# A nanobody against an anti-sigma factor antagonist

The binder covered a surface formed by two strands, a helix and neighbouring loops of an anti-sigma factor antagonist from Ectothiorhodospiraceae. It was a nanobody that approached through CDR2, CDR3 and adjacent framework. All structures and binding effects described here were inferred by computation, not observed.

Target sequence: MPLTTSYSDEDGELIIRISGQFDFGLHRDFRDAYRNATGVRRFVVDLADTEYMDSSALGMLLLLREHAESHSSQVELRNVSGELERILRIANFHQLFPMRN

Starting nanobody: QVQLQESGGGLVQAGGSLRLSCAASGRTDILKVMGWFRQAPGKEREFVAAVFWSSDFRYYADSVKGRFTISRDNAKNTVFLQMNSLKPEDTAVYYCAGSPKRTFSPGPESYAYWGKGTQVTVSS

Predicted starting complex, target first:
Amino acid sequence: MPLTTSYSDEDGELIIRISGQFDFGLHRDFRDAYRNATGVRRFVVDLADTEYMDSSALGMLLLLREHAESHSSQVELRNVSGELERILRIANFHQLFPMRN
Amino acid sequence: QVQLQESGGGLVQAGGSLRLSCAASGRTDILKVMGWFRQAPGKEREFVAAVFWSSDFRYYADSVKGRFTISRDNAKNTVFLQMNSLKPEDTAVYYCAGSPKRTFSPGPESYAYWGKGTQVTVSS
Repeated sequence: MPLTTSYSDEDGELIIRISGQFDFGLHRDFRDAYRNATGVRRFVVDLADTEYMDSSALGMLLLLREHAESHSSQVELRNVSGELERILRIANFHQLFPMRN
Repeated sequence: QVQLQESGGGLVQAGGSLRLSCAASGRTDILKVMGWFRQAPGKEREFVAAVFWSSDFRYYADSVKGRFTISRDNAKNTVFLQMNSLKPEDTAVYYCAGSPKRTFSPGPESYAYWGKGTQVTVSS
């Protein structure tokens, strides 16, 4: 499953886990994952199993941030490693999203 | 042992409203998530909406967002589905489902307990 959605009741977190390619092919599933939920304290994009990320993925993260801001929710990137962290830092996304392990 | 009983189904004209109820009984203390699913003749069971007993989290299928509202009454161990602006394509047997897991995913495989269903028929 290239994208899975789950909710953690303990932390109020909606977790969107990306496996493999994070690119435009996921745009509908990514959007639906967050717009169909209410009562979310924090959206988490979990990149532990993400192998690749392109500029469309960056755009999708920005749309999620806009959505979260309009709903008084937070967004966090989790398990960012190696090349993905480098890409995100070059794009200055570390200034826009907390990045946690 | 958990038992789920739906009620409130029936025949309604397009544009109308119905409110479904699902009463949970037995060992209801183990239930964490409640959901509604529906199945039209010849189609697979599809997710409609879900809610946790312990939080404000709600999740809706695209096809019902904005028209249906899931809610709960913890004191009565009952969940509700308020269905507004009903369309003929909403015609289905509606099932209440429950899960003991503290995490939610929208697939029917995530739910361990199921009611017997209640028929909703929307005429044009």

Numbering runs sequentially along each chain, without an antibody scheme. Each step edited the nanobody and was compared with the baseline, the best design up to that point.

## The strand and its adjoining loop

The first step, F52H, replaced a CDR2 phenylalanine lying against the target's Y7 and D9. Computed binding went down, and the edit was dropped. Histidine kept both contacts and hydrogen-bonded to D9, but the binder's S54 and S55 lost their bonds to that aspartate, with S55 turning to Y7. The new bond apparently did not repay the disruption.

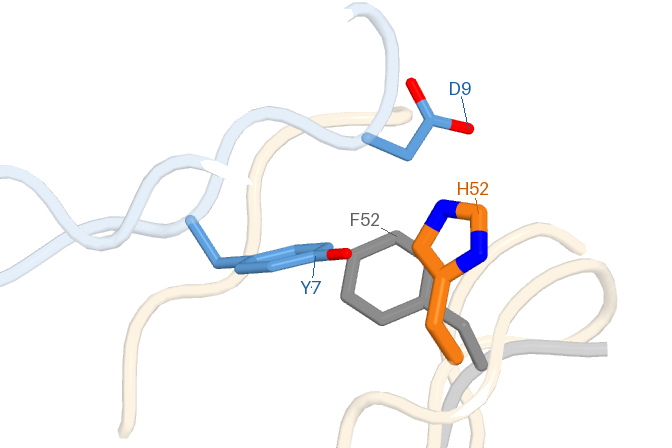
F52H beside target Y7 and D9, with the old side chain gray, the new one orange and target residues blue. In every panel, a dashed line is a polar contact in that particular model; a bond that most other predictions lack is treated as absent in the text.

In CDR3, F104L changed a residue that both packed against target Y7 and shared a backbone hydrogen bond with it. This was predicted to be deleterious. The variant had no reliable pose, so the reason is uncertain, but leucine may have been a poor substitute for a flat ring against tyrosine.

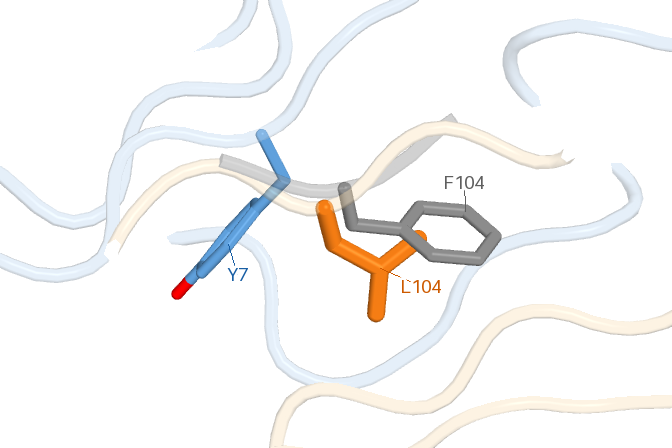
F104L next to target Y7.

## CDR2 between strand and helix

F57Y added a hydroxyl to a ring nestled among the target's Y7, L14, A37 and V40. The modelled interface deteriorated sharply. No dependable binding geometry emerged, and this largely hydrophobic patch probably had little room for a polar tip.

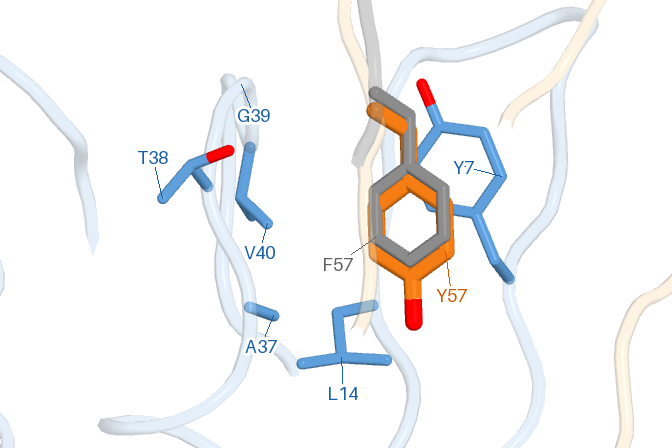
F57Y among target Y7, L14, A37, T38, G39 and V40.

Next door, D56T altered an aspartate that only grazed target T38 and G39. The edit was predicted to be neutral and was not kept. Threonine stayed just as peripheral, suggesting that the charge mattered little here.

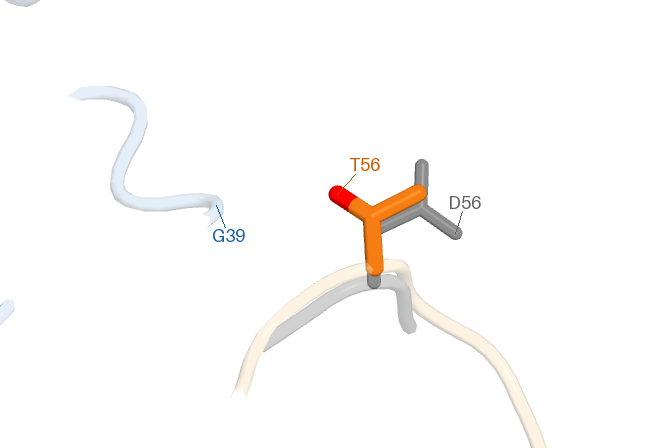
D56T near target G39.

F57G removed the side chain that contacted target Y7, L14, A37 and V40. Computed binding fell steeply, and the nanobody could not be placed with confidence. Glycine would leave the patch uncovered and might also loosen the loop.

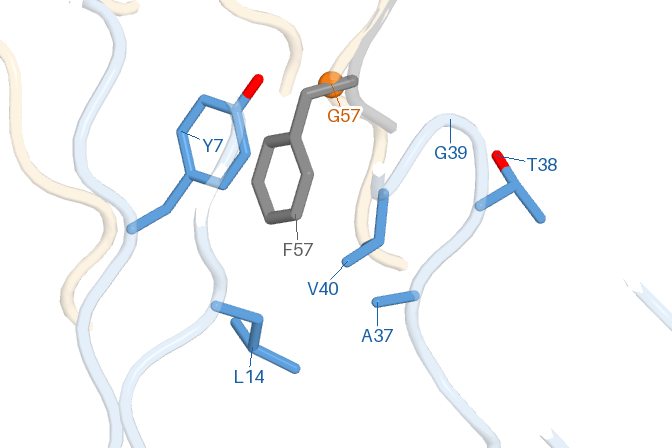
F57G laid onto the earlier design's pose, with target Y7, L14, A37, T38, G39 and V40.

R58Y changed a residue linked to target T38 by a hydrogen bond between backbones. It was predicted to be deleterious and was set aside. Tyrosine preserved that bond, so the contacts did not explain the loss.

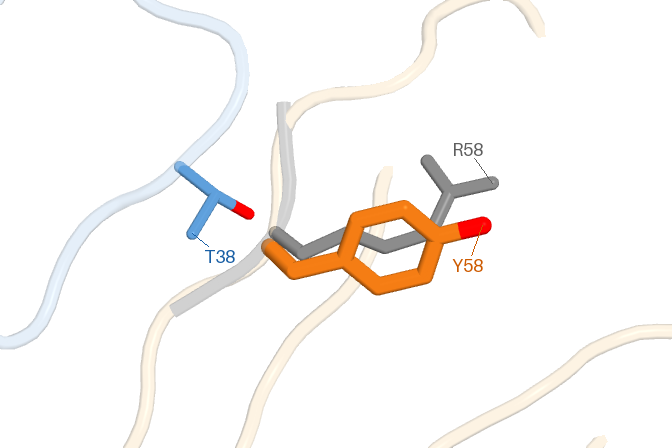
R58Y beside target T38.

## CDR3 and the neighbouring CDR2 patch

T103I replaced a CDR3 threonine that brushed target Y7. The modelled interface improved, and this design became the baseline. Isoleucine hardly touched Y7 either, leaving no obvious explanation in the contacts. Its preference for an extended backbone may have suited a position between R102 and F104, which both bonded to the target's main chain.

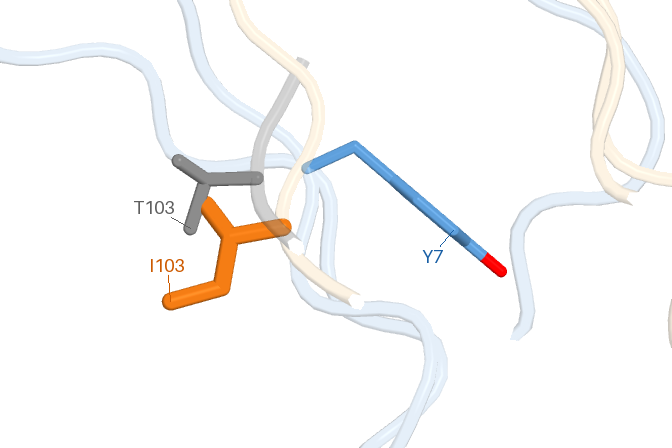
T103I near target Y7.

Back in CDR2, F57V put a small branched side chain in place of the ring touching target Y7, L14, A37 and V40. The predicted effect was strongly deleterious. With no trustworthy pose to inspect, the likeliest reading was that valine, though hydrophobic, was too short to span the patch.

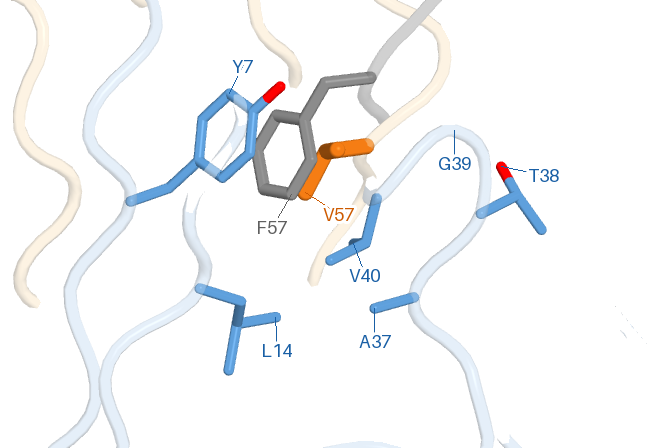
F57V facing target Y7, L14, A37, T38, G39 and V40.

S99D introduced a negative charge at a CDR3 position without any persistent target contact. Computed binding went up, and the edit joined T103I in the baseline. Aspartate made no lasting contact either, while the binder's F57 lost its packing against target A37. Any benefit was presumably indirect, perhaps through the shape of CDR3.

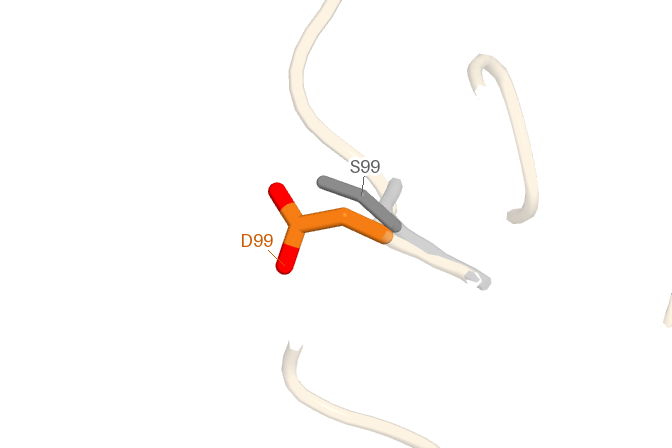
S99D, with no target residue close enough to be drawn.

## CDR2 from the acidic loop to the helix

S55Q lengthened a serine that hydrogen-bonded to target D9. The modelled interface deteriorated severely, leaving no credible pose. Glutamine can also donate hydrogen bonds, but its reach was probably excessive where a short hydroxyl had fitted.

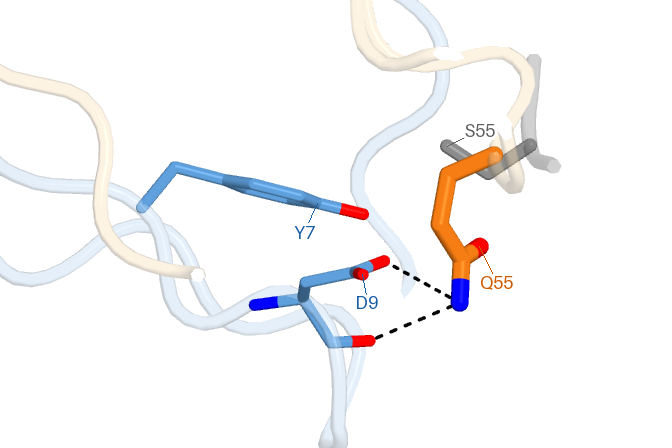
S55Q beside target Y7 and D9.

Y59R exchanged a tyrosine that by then rested on the target's T5, N36 and A37. Computed binding dropped a long way. Arginine kept N36 and A37, packed on A33 and hydrogen-bonded to its backbone, but T5 was lost, as was the contact between binder F57 and target L14. The ring seemed to bridge strand and helix in a way the flexible, charged chain could not.

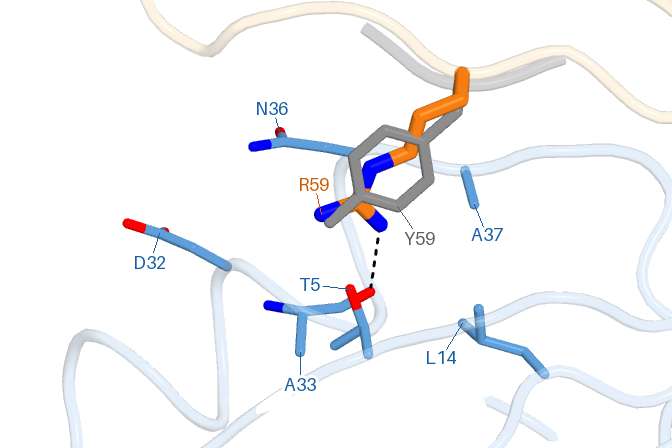
Y59R with target T5, L14, D32, A33, N36 and A37.

F52W enlarged the ring lying against target Y7 and D9. This was predicted to be highly deleterious. Tryptophan retained both contacts and binder F57 regained target A37, but the binder lost its S55 bond to D9, its Y59 packing on T5 and its R102 packing on E10. As with histidine, changing this ring appeared to unsettle the neighbours, here probably through bulk.

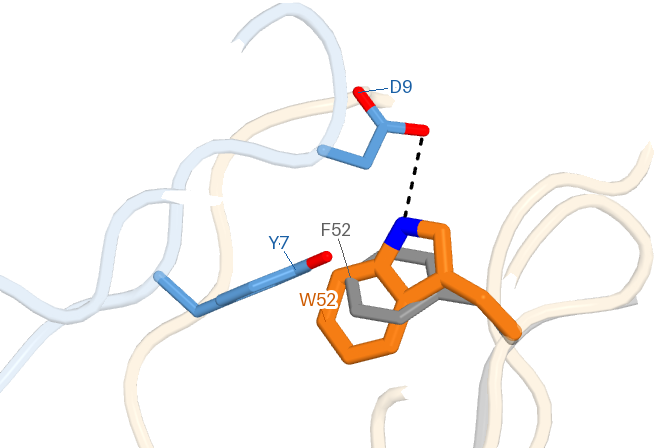
F52W against target Y7 and D9.

F57V was then tried on the baseline carrying S99D, where the phenylalanine touched target Y7, L14 and V40. Computed binding again went down heavily, and the pose was unresolved. Even without the A37 contact, the ring's reach seemed necessary.

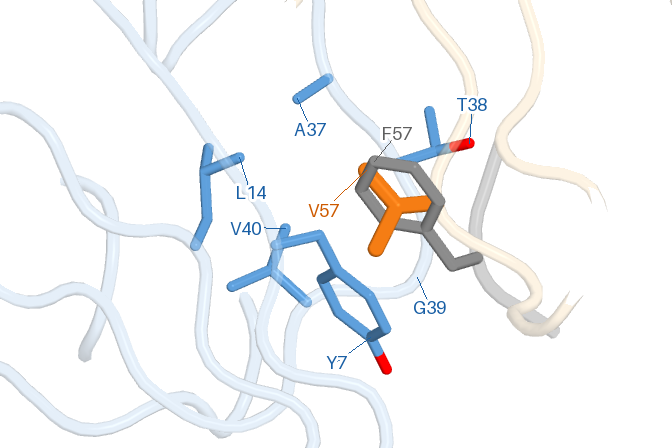
F57V with target Y7, L14, A37, T38, G39 and V40.

Y59Q offered an uncharged amide in place of the ring on target T5, N36 and A37. The modelled interface deteriorated. Glutamine only skimmed those residues and L14. Binder F57 traded L14 for A37, and binder S105 gained a hydrogen bond to the backbone of target T5, but these shifts apparently could not replace the tyrosine's broad packing.

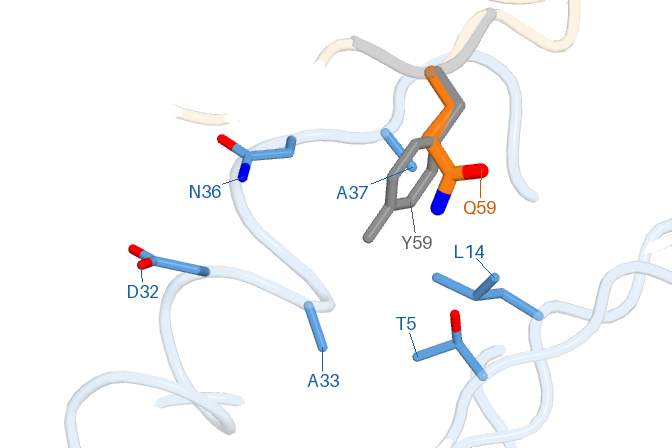
Y59Q near target T5, L14, D32, A33, N36 and A37.

F57Y was also revisited, replacing the phenylalanine now seated on target Y7, L14 and V40. Once more it was predicted to be strongly deleterious, and no convincing pose was found. The intervening CDR3 edits had seemingly done nothing to accommodate the hydroxyl.

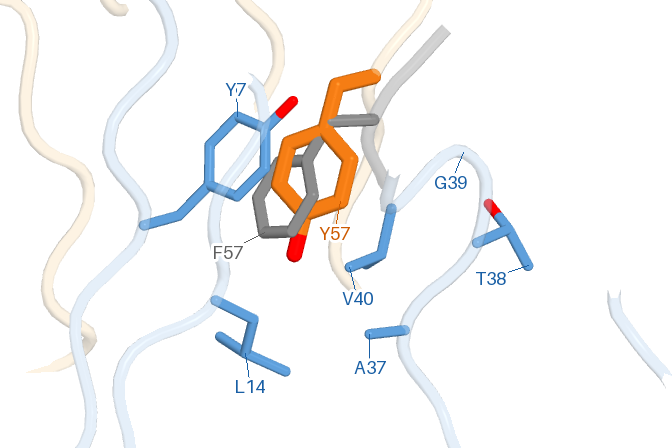
F57Y facing target Y7, L14, A37, T38, G39 and V40.

## CDR3 along the strand

S105I replaced a serine in glancing contact with target T5 and S6. The edit was predicted to be beneficial and was carried forward. Isoleucine touched the same residues just as lightly, so direct packing did not account for the gain. As at position 103, it may have favored an extended backbone beside the target's strand.

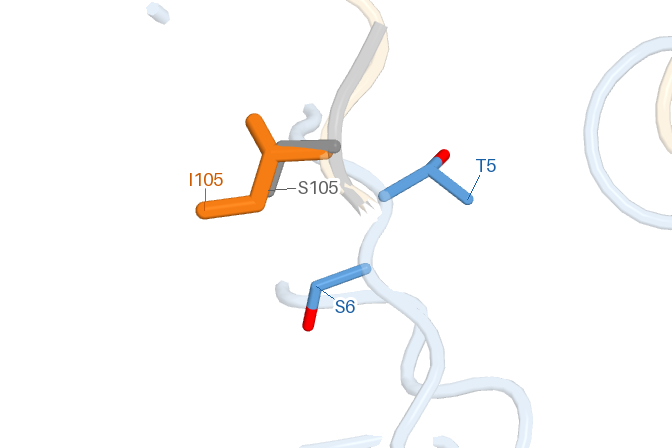
S105I alongside target T5 and S6.

## The assembled interface

The best design carried S99D/T103I/S105I, all in CDR3. Its predicted binding was far better than the starting nanobody's, and its interface was modelled with confidence.

Final nanobody: QVQLQESGGGLVQAGGSLRLSCAASGRTDILKVMGWFRQAPGKEREFVAAVFWSSDFRYYADSVKGRFTISRDNAKNTVFLQMNSLKPEDTAVYYCAGDPKRIFIPGPESYAYWGKGTQVTVSS

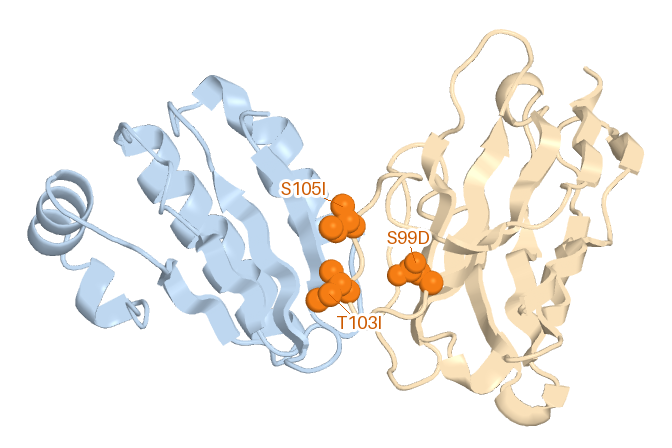
The whole final complex, with the target pale blue, the binder pale orange and side chains that differ from the start as orange spheres.

In this model, binder I103 packed on target S8, R102 formed a salt bridge with D9, and Y59 also reached L14. At the helix, framework residues Y60 and D62 hydrogen-bonded to target N36, although D62 and K65 sat near like charges on target D32 and R35, respectively.

## What this target wants from a binder

The predictions favor aromatic side chains around the target's Y7 and L14: phenylalanine at binder positions 52, 57 and 104, and tyrosine at 59 to bridge strand and helix. They favor a short hydrogen-bond donor at 55, which held target D9 together with S54. Backbone bonds from binder R58, Y60, R102 and F104 to target T38, N36, D9 and Y7, respectively, complete the modelled interface.

The predictions argue against shrinking F57 or giving it a hydroxyl, enlarging F52 or making it polar, lengthening S55, and replacing the rings at 59 and 104 with flexible chains. They also prefer arginine to tyrosine at 58, while accepting aspartate or threonine at 56. The computed gains came at the margins of CDR3, with aspartate at 99 and isoleucine at 103 and 105, while the central contact residues stayed unchanged.